Target, the bacterial chaperone NapD: MNISSAIIYIAPERLDEACAALLRMAGVEIHARSAEGKVVVTLEDDDTNSAADKYVALHGVPGVASVAMVYQFSDDESVDTEEVEA

Starting minibinder: SNLSQGEIERLVRQGQGILAKMAAVVSKEPDEELKKRSAKIILLFYRVLEAVEDPLGKRLFEMAYNQMAAIAKNGKVKELLQQFKAVMDIIFNN

This is the structural model for those sequences.
């Protein structure tokens, strides 16, 4: 099992459109959003795509300006703090 | 807040240490659904520590804390959750 968290920066005028697109992505869960366009998500591995594949796919969501993925959890008892920039 | 930047950074590091211990306990949870839910909340707590000066951070903490408190069954997880809350209360309520 592998789960990552990310913060997505979305143009505020496209926030609803972008969040609707995020909700259609398997293994992507929205946990919080701000009116300024910050959206906190988790990305979960599935049989088809890894969390890393989903991180890349986030950049294709309309209105997304950037994605920062900082933390991940795996069954090996570690939480990695490696920063990944879009 | 009346905390210095250095005091905030020290509390953030303390919070990160608590979360690392919590993650280690959760990684051994035999209930796979509970482990998954708990792991997601731990990752949200790490996001909170990155956003301590953003109003979104406090909202995220309150939501994530309530979710973890509702599902935690393991005594060590409950203990670490209360330790983490104590750190966050100092950060957010000063």
């Amino acid at each position: 099992m592998n789960i990552s968290s990310a913060i997505i920066y979305i143009a505020p005028e496209r926030l609803d459109e972008a969040c609707a697109a995020l909700l259609r992505m398997a293994g992507v869960e929205i946990h919080a959003r701000s009116a300024e366009g910050k959206v906190v998500v988790t990305l979960e591995d599935d049989d088809t795509n890894s969390a890393a594949d989903k991180y890349v796919a986030l950049h294709g969501v309309p209105g997304v300006a950037s994605v920062a993925m900082v933390y991940q959890f795996s069954d090996d008892e570690s939480v990695d703090t490696e920063e990944v920039e879009a | 807040s009346n905390l210095s930047q250095g005091e905030i950074e020290r509390l953030v590091r303390q919070g990160q240490g608590i979360l690392a211990k919590m993650a280690a306990v959760v990684s051994k949870e035999p209930d796979e659904e509970l482990k998954k839910r708990s792991a997601k909340i731990i990752l949200l707590f790490y996001r909170v520590l990155e956003a301590v000066e953003d109003p979104l951070g406090k909202r995220l903490f309150e939501m994530a804390y309530n979710q973890m408190a509702a599902i935690a069954k393991n005594g060590k997880v409950k203990e670490l959750l209360q330790q983490f809350k104590a750190v966050m209360d100092i950060i957010f309520n000063n």

All structures and changes in binding described here were computed, not measured.

## Mutant 1: position 28

In helix 1 of the binder, lysine 28 was changed to leucine. The lysine had formed a salt bridge with target Glu77. Predicted affinity was compromised relative to the starting design. Leu28 made no lasting contact with the target, so the substitution probably gave up a charge pair for nothing in return. Lys28 stayed.

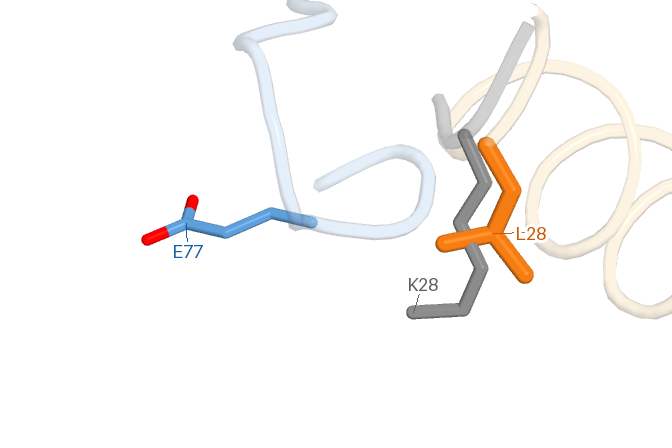
Lysine 28 to leucine, with the old side chain in gray, the new one in orange and target Glu77 in blue. Only one of the repeated predictions is pictured each time, with dashes for its possible hydrogen bonds; only those that persist from model to model count as bonds in the text.

## Mutant 2: position 43

Leucine 43, in binder helix 2, was changed to alanine. It had lain against target Ile3, Ser4, Ser5, Tyr71, Gln72 and Phe73. The computed outcome against the starting design was a gain in binding.

Ala43 still touched target Tyr71, and its backbone hydrogen-bonded to target Ser5. Binder Leu44 reached target Thr42, and binder Arg47 hydrogen-bonded to the backbone of target Ala68. Meanwhile, binder Ser27 and Lys28 lost target Glu77, and binder Lys40 lost target Thr42. The smaller side chain may have let the helix settle closer to the target's strands, outweighing those losses. Ala43 was carried forward.

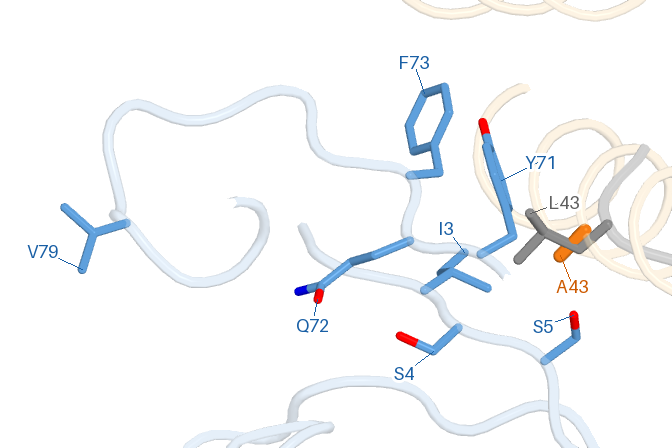
Leucine 43 to alanine, with target residues including Ile3, Ser5, Tyr71 and Phe73.

## Mutant 3: position 59

Arginine 59 in binder helix 3, which had only grazed target Arg33 and Ser34, became alanine. Here the substitution lowered predicted binding compared with the best design so far. Ala59 had no stable target contact. Such light contact hardly explained the loss, although in the starting design the arginine had hydrogen-bonded to the backbone of target Arg33, so its reach may have mattered. Arg59 was retained.

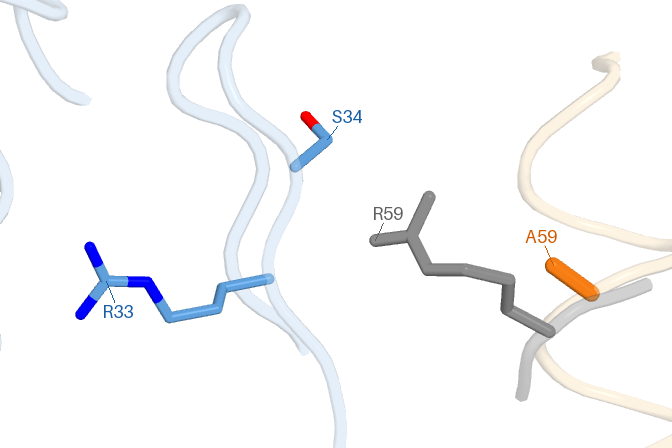
Arginine 59 to alanine, with target Arg33 and Ser34.

## Mutant 4: position 63

This mutant changed methionine 63 to tryptophan, where binder helix 3 rested on target His31. The predicted call was reduced binding. Trp63 met the same histidine and nothing new, and its rigid ring perhaps fitted less well than the flexible methionine. The substitution was dropped.

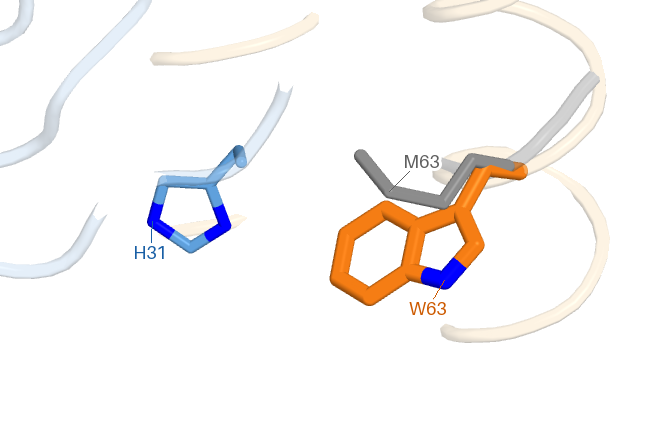
Methionine 63 to tryptophan, with target His31.

## Mutant 5: position 46

Tyrosine 46 in binder helix 2, which had leaned on target Tyr71, was changed to leucine. Modelled affinity was severely compromised. Leu46 still touched target Tyr71, so the contacts did not explain the large drop. Tyr46 stayed.

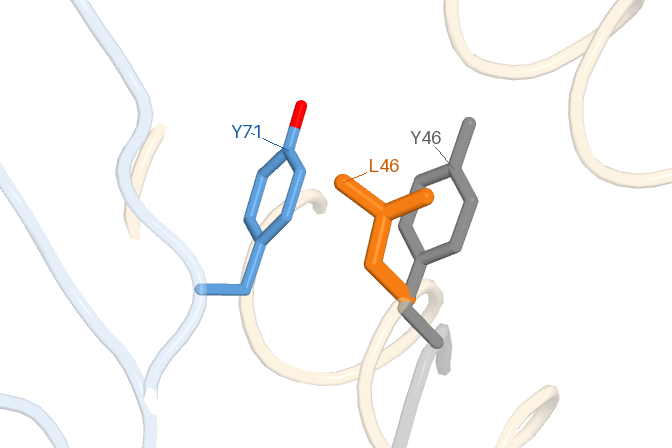
Tyrosine 46 to leucine, with target Tyr71.

## Mutant 6: position 46

Binder tyrosine 46, in contact with target Tyr71, was next changed to tryptophan. Against the best design so far, the predicted outcome was a wash. Trp46 kept the same partner, suggesting that a larger ring was tolerated but had little to add. It was not kept.

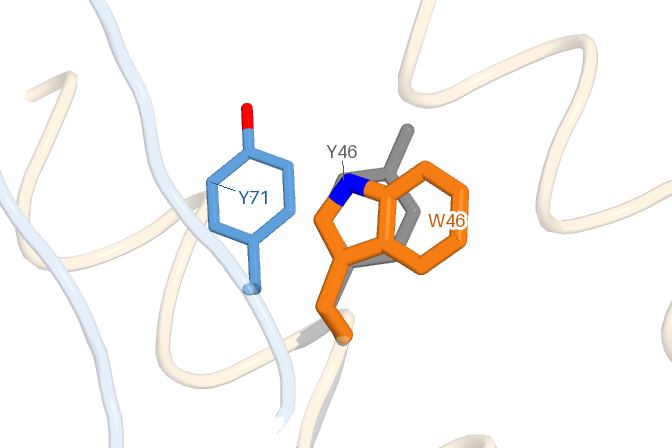
Tyrosine 46 to tryptophan, with target Tyr71.

## Mutant 7: position 51

Alanine 51, in the binder loop after helix 2, had made no persistent target contact and was changed to leucine. This substitution raised predicted binding.

Leu51 reached Ile7 on a target strand, probably burying hydrophobic surface that alanine was too short to cover. Binder Lys35 also settled against target Asp75, while binder Arg47 gained contact with target Ser5 and Ala6 and lost its hydrogen bond to the backbone of target Ala68. Leu51 joined Ala43 in the best design so far.

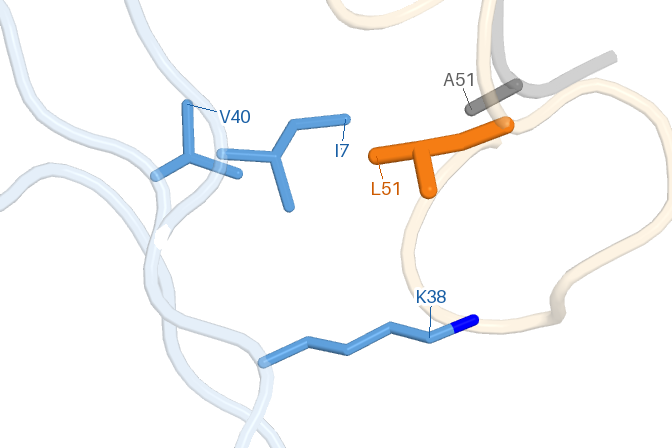
Alanine 51 to leucine, with target Ile7, Lys38 and Val40.

## Mutant 8: position 39

Alanine 39 to isoleucine altered a residue of binder helix 2 that had touched target Phe73. The predicted call was no real effect on binding. Ile39 contacted target Ile3 as well as Phe73, but binder Ala23 and Val26 lost that phenylalanine, and binder Lys35 no longer lay against target Asp75. The extra bulk seemed to trade some contacts for others, and Ala39 remained.

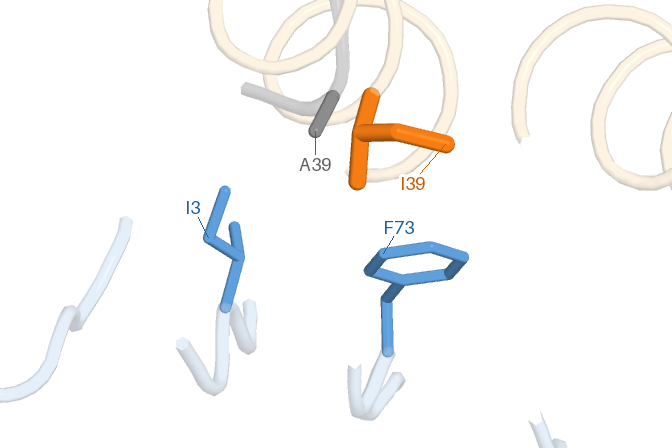
Alanine 39 to isoleucine, with target Ile3 and Phe73.

## Mutant 9: position 46

Binder tyrosine 46, still resting on target Tyr71, was changed to threonine. Predicted affinity was essentially unaltered. Thr46 kept that contact and added a hydrogen bond to target Ser5, which may have offset the loss of the ring. It was not carried forward.

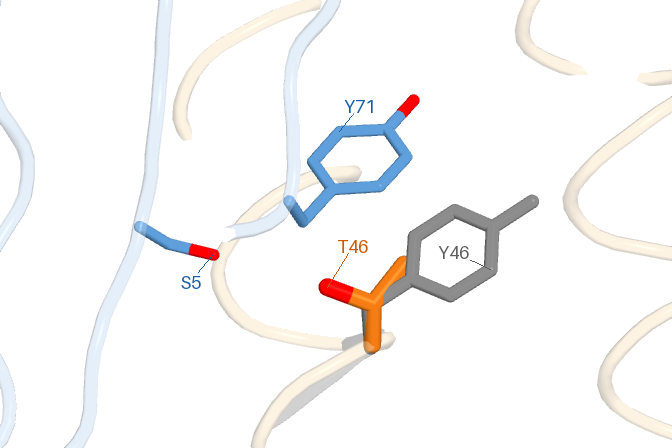
Tyrosine 46 to threonine, with target Ser5 and Tyr71.

## Mutant 10: position 60

Leucine 60 in binder helix 3, which had sat against target Val40, became phenylalanine. Compared with the best design so far, the computed outcome was a large loss of binding.

Phe60 touched target His31 and Ala32 as well as Val40, but binder Leu56 came away from target Arg33 and Lys38. The ring was probably too bulky for the site and displaced the neighbouring turn of the helix. Leu60 was retained.

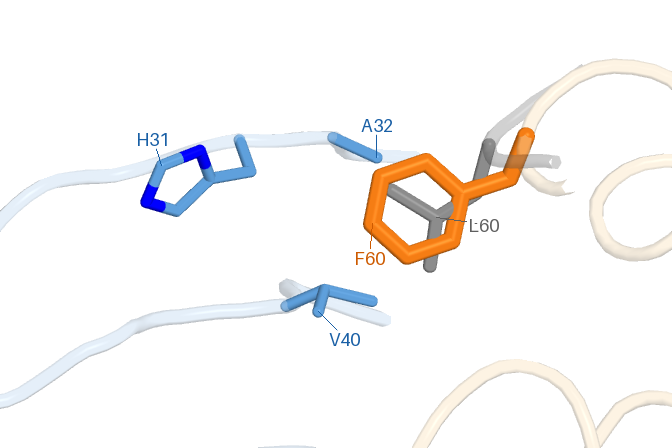
Leucine 60 to phenylalanine, with target His31, Ala32 and Val40.

## Mutant 11: position 47

Arginine 47 in binder helix 2 was changed to valine. The arginine had hydrogen-bonded to target Ser5 and stretched across target Ser5, Ala6, Ile7 and Val40. Here the substitution raised predicted binding greatly.

Val47 nestled among target Ile7, Val40 and Val70. Binder Glu50 also gained contact with target Val70, while binder Leu56 lost target Lys38. Burying a charged group costs it favorable interactions with water, so a compact nonpolar side chain likely suited this hydrophobic patch better, even without the hydrogen bond. Val47 was carried forward with Ala43 and Leu51.

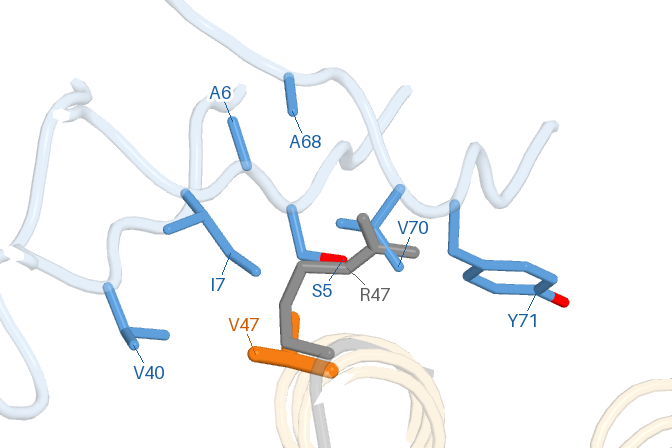
Arginine 47 to valine, with target residues including Ser5, Ile7, Val40 and Val70.

## Mutant 12: position 27

This mutant changed serine 27 to valine, where binder helix 1 met target Phe73. The predicted call was no appreciable change in binding. Val27 touched target Phe73 and Asp75, and binder Lys35 also reached that phenylalanine. A nonpolar contact with a charged aspartate may have been worth little. Ser27 stayed.

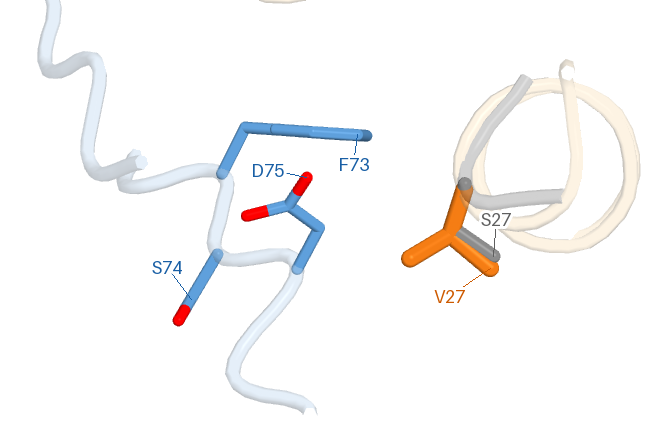
Serine 27 to valine, with target Phe73, Ser74 and Asp75.

## Mutant 13: position 46

Binder tyrosine 46, lying against target Tyr71, was changed to isoleucine. Modelled affinity was about the same. Ile46 contacted target Val70 as well as Tyr71, but binder Glu50 lost that valine, so the changes plausibly cancelled. The substitution was set aside.

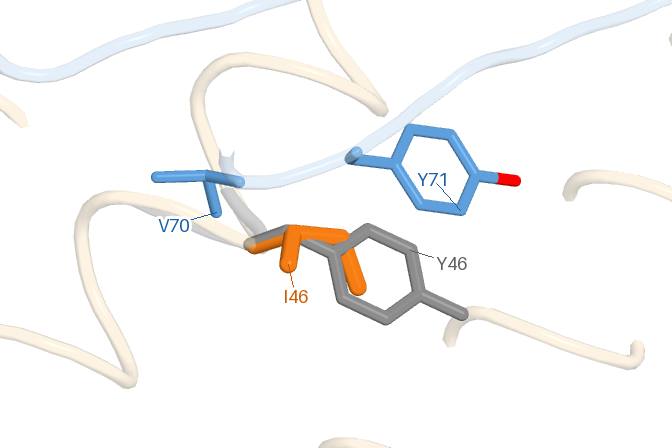
Tyrosine 46 to isoleucine, with target Val70 and Tyr71.

## Mutant 14: position 6

Glycine 6 in binder helix 1, which had no regular partner on the target, became alanine. Against the best design so far, the predicted outcome was neither gain nor loss. Ala6 was likewise off the interface. Alanine generally favors helices more than glycine does, but any such benefit did not show in the modelled binding. Gly6 remained.

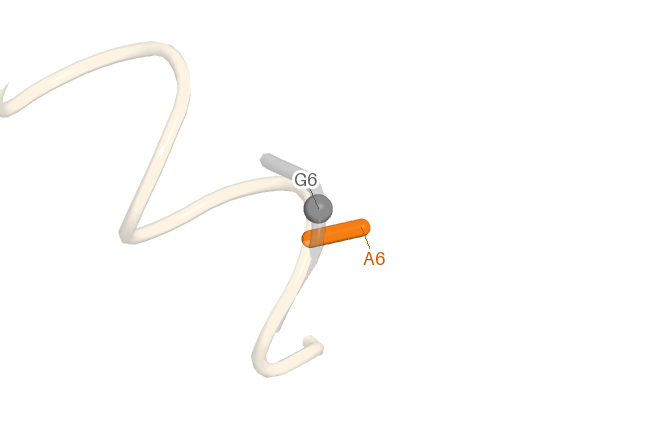
Glycine 6 to alanine, with no target residue near enough to draw.

## Mutant 15: position 46

Changing binder tyrosine 46 to phenylalanine removed the hydroxyl from the ring that touched target Tyr71. This kept predicted binding steady. Phe46 preserved the contact, and binder Lys35 picked up target Phe73. The hydroxyl appeared dispensable, but the best design so far kept Tyr46.

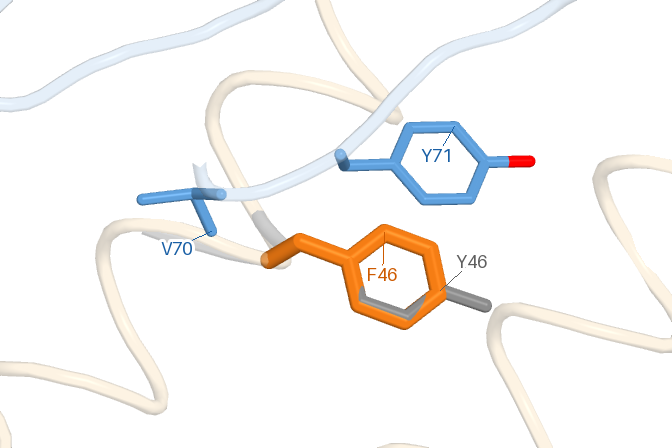
Tyrosine 46 to phenylalanine, with target Val70 and Tyr71.

## Mutant 16: position 32

Glutamate 32 to lysine reversed a charge in binder helix 2 that had sat near the similarly negative target Asp75. The predicted call was little or no change in binding. Lys32 only brushed target Glu77, while binder Lys35 came against target Phe73 and binder Lys36 against target Glu44. Water may already have screened the repulsion, leaving little to gain. Glu32 stayed.

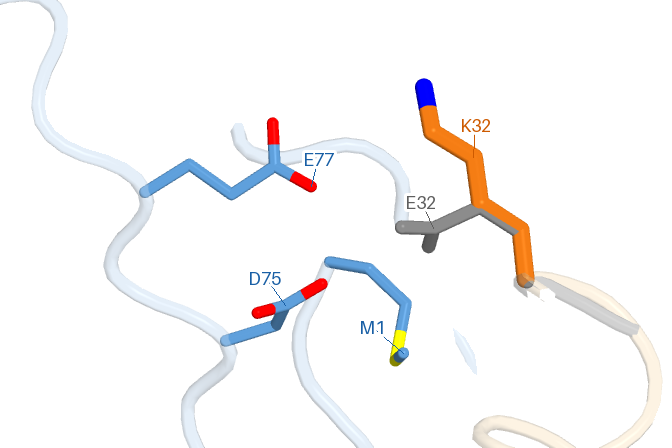
Glutamate 32 to lysine, with target Met1, Asp75 and Glu77.

## Mutant 17: position 44

Leucine 44 in binder helix 2, in contact with target His31 and Thr42, was changed to isoleucine. Computed affinity was effectively unaltered. Ile44 had the same partners, suggesting that the site accepted either branching pattern. Leu44 was retained.

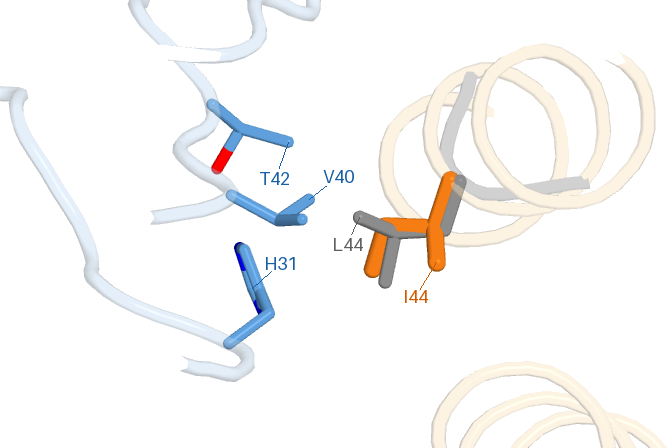
Leucine 44 to isoleucine, with target His31, Val40 and Thr42.

## The best design and what NapD wants from a binder

The best design overall was mutant 11: SNLSQGEIERLVRQGQGILAKMAAVVSKEPDEELKKRSAKIIALFYVVLELVEDPLGKRLFEMAYNQMAAIAKNGKVKELLQQFKAVMDIIFNN

It combined leucine 43 to alanine, arginine 47 to valine and alanine 51 to leucine. Its predicted binding was far better than that of the starting design, and its interface was modelled with confidence.

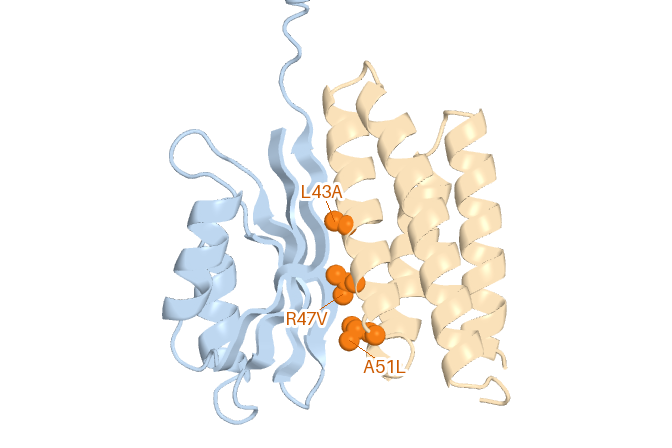
The whole final complex, with the target in pale blue, the binder in pale orange and the side chains that differ from the start as orange spheres.

The predictions favored a binder whose helix 2 lay closely along the target's strands. Position 43 did better with a small side chain, with its backbone hydrogen-bonded to target Ser5. Position 47 called for a compact hydrophobic residue against target Ile7, Val40 and Val70, and position 51 for one long enough to reach target Ile7.

Around this core, binder Ala23, Val26, Ser27 and Ala39 surrounded target Phe73, binder Leu44 and Met63 met target His31, and binder Leu60 covered target Val40. Position 46, against target Tyr71, accepted aromatic residues, threonine or isoleucine. At the edges, the favored design paired opposite charges: binder Lys35 with target Asp75, binder Lys36 with target Glu44, binder Lys40 with target Glu29 and Glu44, and binder Asp54 with target Lys38. None of these pairs was tested by substitution.

The predictions argued against leucine at binder position 43, arginine at 47, bulky rings at 60 and 63, and replacing Lys28 with leucine or Arg59 with alanine. They also disfavored leucine at 46, for no evident reason. Extra contacts alone did not ensure better predicted binding, particularly when a new side chain cost its neighbours their own hold on the target.